Q: The target is the flagellar assembly factor FliW from Paenibacillus: MIVNTQSFGELDIDPKDVYEFTSGIPGFEDNQRYIIVQPDPEMQFCYIQSIEVSSLAFLVCNPFLFYADYDFQLSDACQQELNIENEADVAVWTVVTIDRQNNEVTLNLLAPIVVNVRDKRGKQIILHDSDYETKHKLSLPNSEQAAATEEGL

The starting minibinder is: MSEEELREEIVKVLNEAKSTQEMFKRMFDIVDKFKDMDKRTLLRVVREVVKEQKKKNKKAKKKISLFKFLVMILYPLLQ

Modelled complex:
Amino acid sequence: MIVNTQSFGELDIDPKDVYEFTSGIPGFEDNQRYIIVQPDPEMQFCYIQSIEVSSLAFLVCNPFLFYADYDFQLSDACQQELNIENEADVAVWTVVTIDRQNNEVTLNLLAPIVVNVRDKRGKQIILHDSDYETKHKLSLPNSEQAAATEEGL
Amino acid sequence: MSEEELREEIVKVLNEAKSTQEMFKRMFDIVDKFKDMDKRTLLRVVREVVKEQKKKNKKAKKKISLFKFLVMILYPLLQ
């Protein structure tokens, strides 16, 4: 099928690769069908692109690359909604925001996007009981500051 | 603005930037400086320089990968 995208032009995609966000994405509940575009297979980011609205896409990345201790529980209801049967079915993405004013890139760790890669189902969840925030700053692993004494904290 | 000038700017940032925020700032500056360059050409040059720099300095692989990540996420915003 042909999907028109603002950022990638026309894409010829297999209809079986379309993800269903049955509840939509918060703020965009009228748009339930998305594809995942990974512009570079070596990179741990992608775009969750609406097949219905060419200008609607979410830049997302793998949060565990930058926050190794990132952790949360999926409710039984969420697992059933996404038809999750194995841990291997699950991928986790977080929305990336670019703040050019402050020269920062942030991840929304409060509201991860969880997908079942096998059954092509997705949901953005909100971690209400966590201390995570919507704007966690992206930083390099401590390459130049490694000498700053880490006692395992 | 030429491809060689873009290559020189990328190499300079990769060698000189000492923090993530400095890298982001200099990346935004490159994108603004070369905003009239064909975007396919810009991305091709970035990919070529990144590949070459990873071969030359395997210890800086994470820094070079973050640089590529930043350019790739900025590309759609140049629309």

A: All structures and binding effects discussed here are computed, not measured.

Q: In the binder, Q21 hydrogen-bonds to the backbone of target N102 and touches N103, S65 grazes M43, and F69 rests on M43, F45 and C61. With Q21K+S65G+F69W, is the binder predicted to become less sticky?

A: No, stickier, and this variant becomes the parent. W69 keeps target M43 and C61 and reaches F66, V96 and L138, while K21 and G65 make only glancing contact. The larger ring may fill this hydrophobic patch better, though its effect is not isolated.

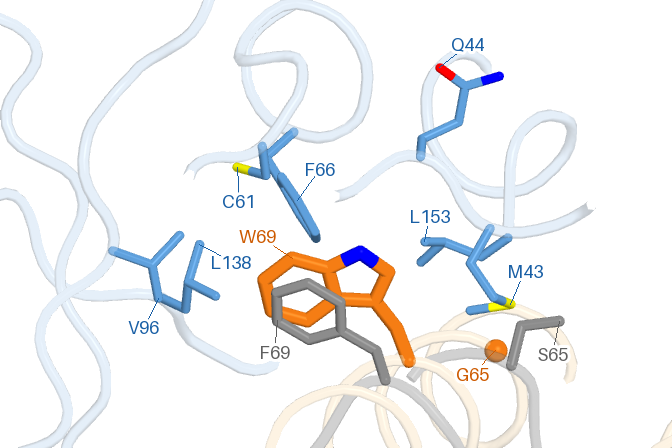
F69W and S65G near target M43, C61, F66 and V96, with old side chains gray, new ones orange and target residues blue. The close-ups each come from a single predicted structure, whose polar contacts are dashed; a bond that most other predictions lack is treated as absent in the text.

Q: Binder K25 lies against target N103, K54 hydrogen-bonds to the backbone of L153, and A60 has no steady contact. If I introduce K25E+K54Q+A60V, does predicted binding go down?

A: Yes, it drops, and no reliable pose emerges. Removing positive charge may be unhelpful against this acidic target, but that is an inference.

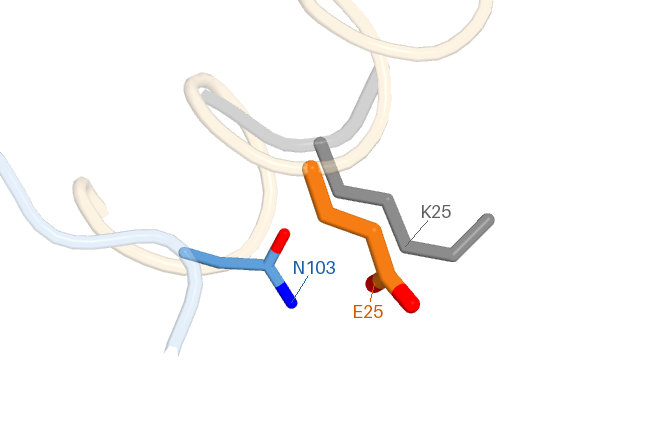
K25E beside target N103.

Q: Binder T20 touches target S139 and hydrogen-bonds to the backbone of L140. W69 sits among target M43, C61, F66, V96 and L138. Characterise the predicted outcome of T20Y+W69I.

A: Greatly impaired binding, with no dependable pose. Tyrosine may crowd the target's loop, and isoleucine offers less surface than tryptophan, but their effects cannot be separated here.

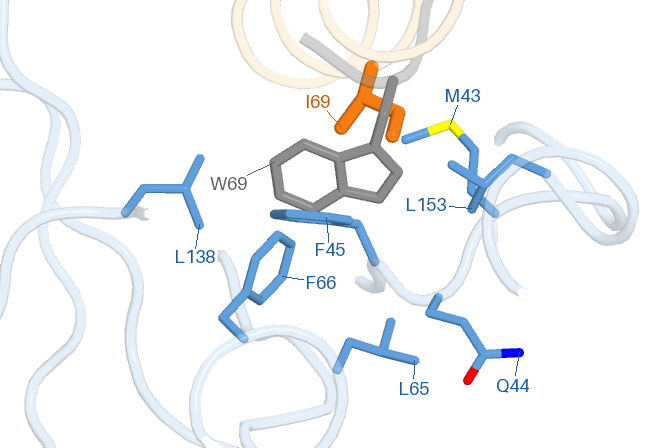
W69I near target M43, F45, F66 and L138.

Q: Near the binder's C-terminus, L77 brushes target Y47 and I98, and L78 has no regular partner. Should I expect L77N+L78K to leave binding intact, or change it?

A: Expect a change for the worse. N77 now meets target S7, which K78 only skims, and binder K68 regains a salt bridge with D40. Polar side chains may be poor cover for the edge of the hydrophobic surface.

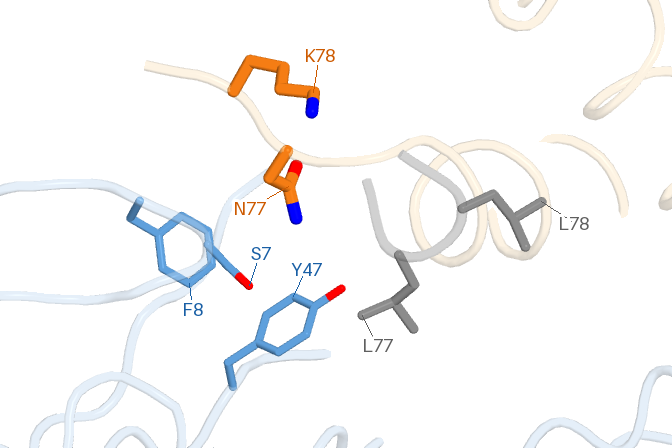
L77N and L78K near target S7, F8 and Y47, with the parent laid onto the new pose.

Q: Binder K62 lies along target P141, A146 and E150, while L78 has no steady contact. True or false: relative to the parent, K62Y+L78F is predicted to favor binding.

A: False; binding would be about the same, so the parent stays. Y62 keeps target P141 and A146 and trades E150 for T149 and L153, apparently an even exchange. F78 finds no partner.

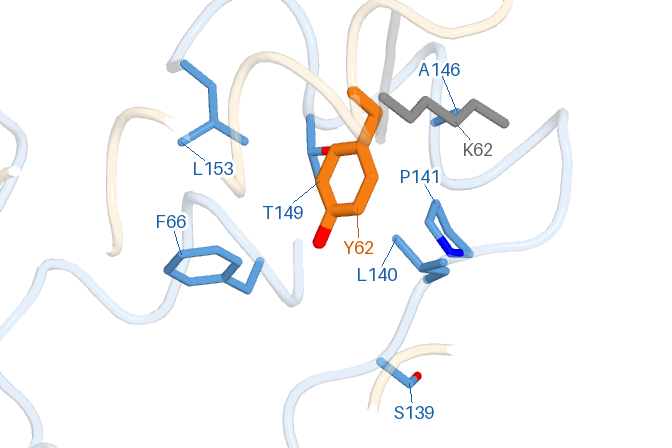
K62Y near target P141, A146, T149 and L153.

Q: On binder helix 2, K21 grazes target N102 through E104, F24 covers I98 and N103 through V105, and F28 touches I98 and R100. Does K21Y+F24Y+F28D make the modelled binder less sticky?

A: Yes, much less, and its placement becomes uncertain. A charged aspartate and an added hydroxyl near hydrophobic target I98 are plausible causes.

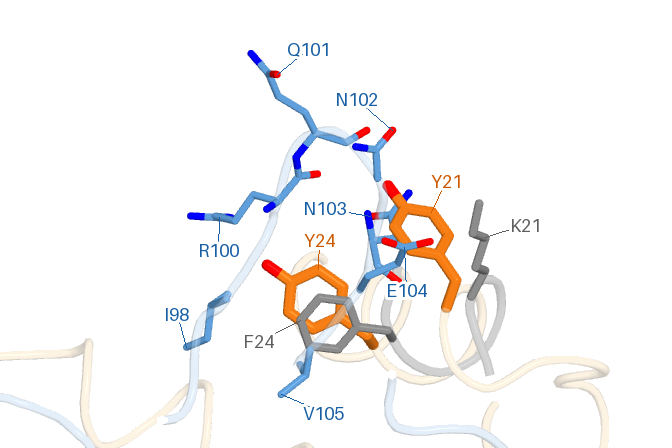
F24Y and K21Y near target I98, N103, E104 and V105, with the variant laid onto the parent's pose.

Q: Binder G65 just reaches target L153, and W69 occupies the patch around M43, F66 and V96. If I introduce G65N+W69I, does computed binding go down?

A: No, it holds roughly steady, and the parent is kept. The pose shifts: I69 meets target F66, L138 and L140, N65 has no steady contact, and binder V71, M72 and I73 find new hydrophobic partners. Repacking may compensate for the lost ring, which casts suspicion on T20Y in the earlier variant.

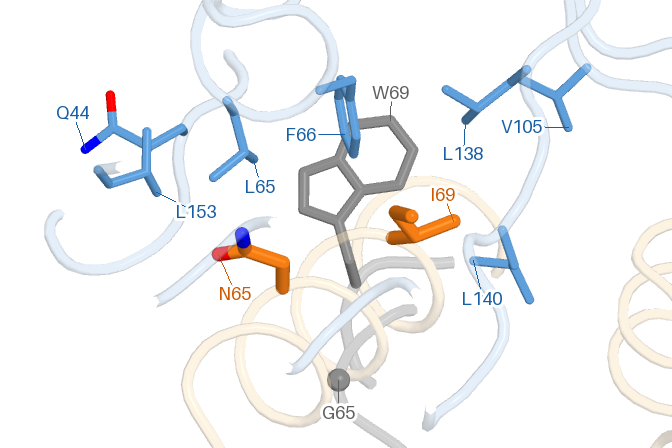
W69I and G65N near target F66, L138, L140 and L153.

Q: Binder T20 contacts target S139 and the backbone of L140, and F24 lies over I98, N103, E104 and V105. Characterise the predicted outcome of T20A+F24I.

A: Improved binding, making this the parent. A20 nestles against target S139 and L140 without the hydrogen bond, I24 keeps N103 through V105, and binder W69 gains V105. Smaller side chains may let helix 2 seat more snugly.

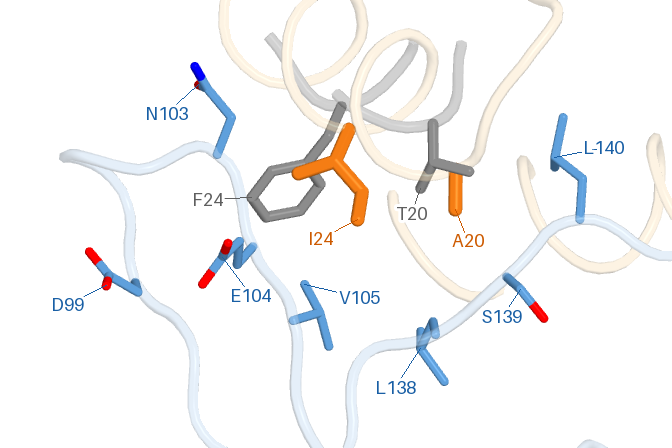
F24I and T20A near target N103, V105, S139 and L140.

Q: Binder F28 touches target I98 and R100, K61 forms a salt bridge with E150, and K68 leans on M43. Should I expect F28W+K61R+K68L to leave binding intact, or change it?

A: Expect a change for the better, and the mutations carry forward. W28 lies against target R100, R61 keeps the salt bridge, and L68 stays on M43. Binder W69 gains a hydrogen bond to the backbone of target Q44. Tryptophan pairs well with arginine, as leucine does with methionine, so either could contribute.

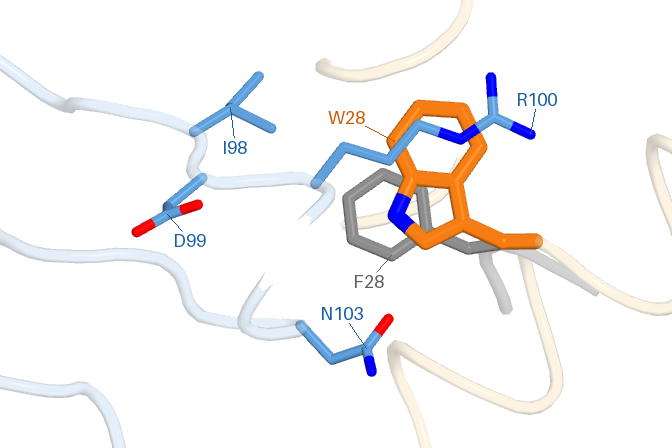
F28W near target I98, R100 and N103.

Q: Binder R47 forms a salt bridge with target D40, K54 skims L153, and L66 rests on L140. True or false: R47H+K54Q+L66D is predicted to favor binding.

A: False; it would strongly disfavor binding. The pose shifts, H47 touches target D40 without the salt bridge, and neither Q54 nor D66 holds a contact. Losing an ion pair while putting a charge beside target L140 probably explains it.

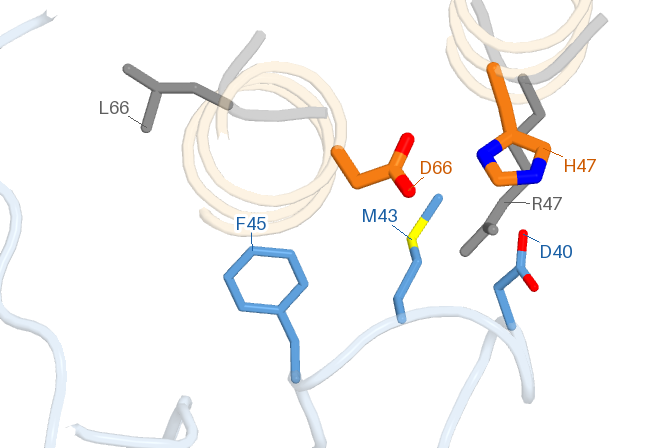
L66D and R47H with target D40, M43 and F45, the parent laid onto the new pose.

Q: Binder A20 sits against target S139 and L140, and M72 against M43 and F45. With A20I+M72W, is the binder predicted to become less sticky?

A: Yes, far less. Both keep their partners and W72 adds target D40, but helix 2 suffers: binder I24 leaves V105, K25 leaves N103, and D32 loses its salt bridge with R100. The added bulk may prop the binder away.

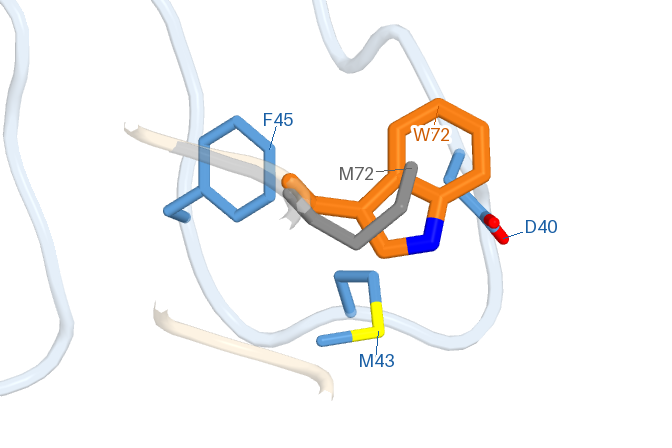
M72W near target D40, M43 and F45.

Q: Binder I24 touches target N103, E104 and V105, and R61 pairs with E150. If I revert them with I24F+R61K, does predicted binding go down?

A: Yes, it drops. F24 regains target I98 but gives up E104, and K61 has no steady contact. Binder K21 also loses a salt bridge with E104, and W69 its hydrogen bond to Q44. Isoleucine may fit better, arginine may reach better, or both.

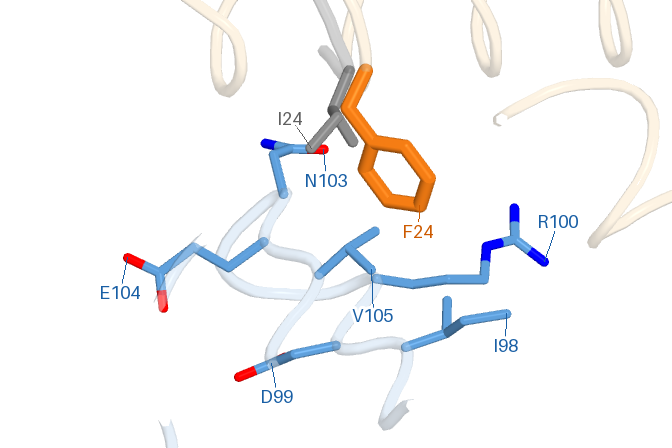
I24F near target I98, N103, E104 and V105.

Q: Binder I24 covers target N103 through V105, D32 pairs with R100, and K63 lies on L140. Characterise the predicted outcome of I24E+D32A+K63R.

A: Severely impaired binding, without a trustworthy pose. Glutamate would face hydrophobic V105 and like-charged E104 on the target, while alanine cannot form the salt bridge. Either could be responsible.

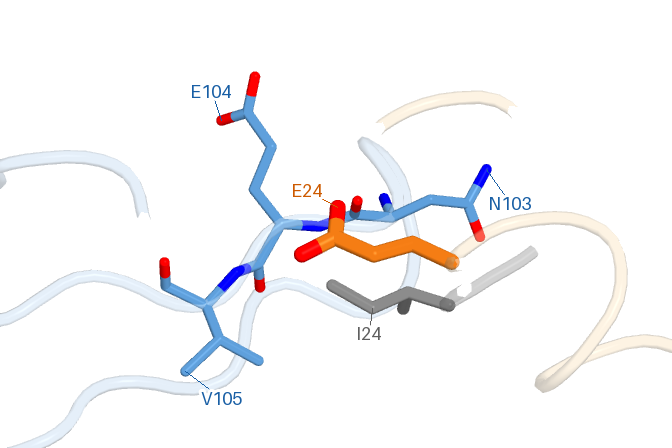
I24E near target N103, E104 and V105, with the variant laid onto the parent's pose.

Q: Binder D32 pairs with target R100, M72 rests on M43 and F45, and L74 on I98. Should I expect D32Y+M72D+L74R to leave binding intact, or change it?

A: Expect a large change for the worse, with no convincing pose. The likely trouble is that charges land on hydrophobic surface just as a salt bridge disappears.

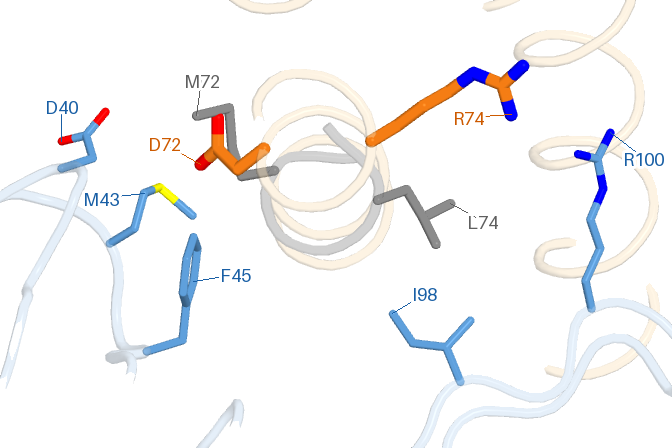
M72D and L74R near target D40, M43, F45 and I98, with the variant laid onto the parent's pose.

Q: Binder K62 runs along target P141, A146, T149 and L153, hydrogen-bonding to T149, and L74 touches I98. True or false: K62R+L74A is predicted to favor binding.

A: True, and this becomes the parent. R62 hydrogen-bonds to the backbone of target L65 and lies against P141 and Q145, while A74 hardly reaches I98. Arginine's reach may provide a better anchor, and position 74 evidently can do without bulk.

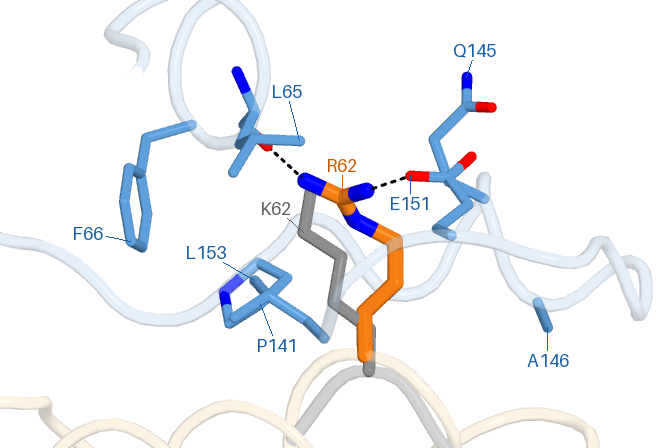
K62R near target L65, P141 and Q145.

Q: In the binder's loops, A17 grazes target L140 and K59 grazes S143. With A17W+K59L, is the binder predicted to become less sticky?

A: Yes, much less. W17 settles on target L140, and L59 only brushes S143 and A146. Binder A20 loses target S139, K21 loses N103, and M23 loses L140, suggesting that the tryptophan displaces the start of helix 2.

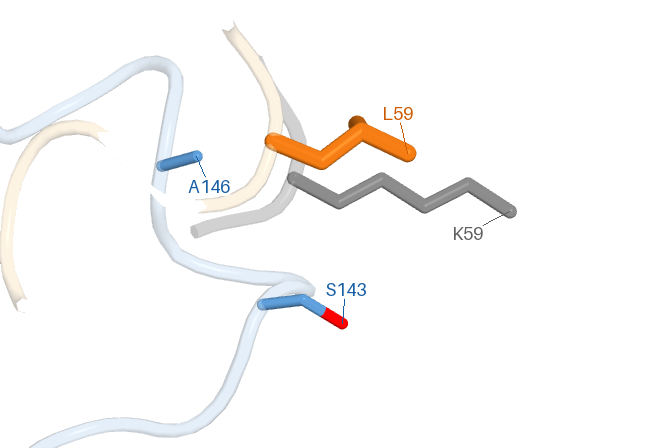
K59L near target S143 and A146.

Q: Binder A17 skims target L140, M23 rests on it, and L66 contacts target F66, L138 and L140. If I introduce A17E+M23H+L66I, does computed binding go down?

A: Yes, sharply, and the binder adopts a different pose. H23 still touches target L140, E17 barely reaches N142 and S143, and I66 has no steady contact. Added polarity and altered branching may spoil the fit around L140.

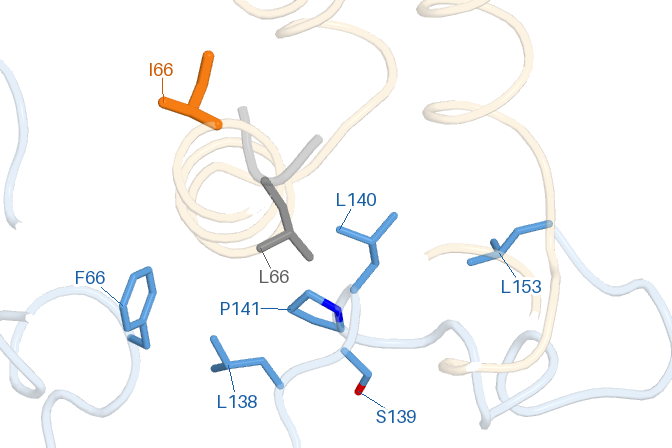
L66I near target F66, L138 and L140.

Q: Which design is best overall?

A: The parent that gained K62R+L74A, predicted to bind far better than the start, with a confidently modelled interface: MSEEELREEIVKVLNEAKSAKEMIKRMWDIVDKFKDMDKRTLLRVVREVVKEQKKKNKKARRKIGLFLWLVMIAYPLLQ

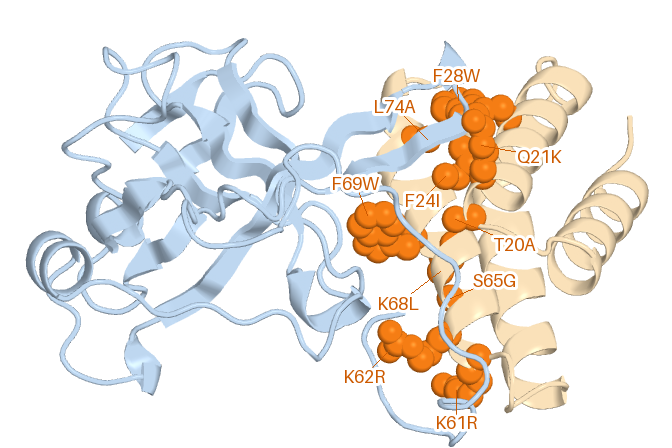
The final complex, with the target pale blue, the binder pale orange and side chains that differ from the start as orange spheres.

Q: What does this target want from a binder?

A: The predictions favor a hydrophobic face on helix 4. Binder W69 sits among target M43, C61, F66 and V96, although isoleucine was tolerated in a shifted pose. Binder L68, M72 and I73 cover the area around target M43 and F45, L70 meets V105, and L66 joins M23 on L140.

On helix 2, they favor a small residue at 20, a compact hydrophobic one at 24, and an aromatic at 28 against target R100. Around the rim, binder D32, R47 and K21 pair with target R100, D40 and E104, and R62 reaches the backbone of L65.

They disfavor bulk at binder positions 17, 20 and 72, charge at 24, 28, 66 and 72, and loss of the salt bridges at 32 and 47. Since every variant combines mutations, these preferences remain inferences.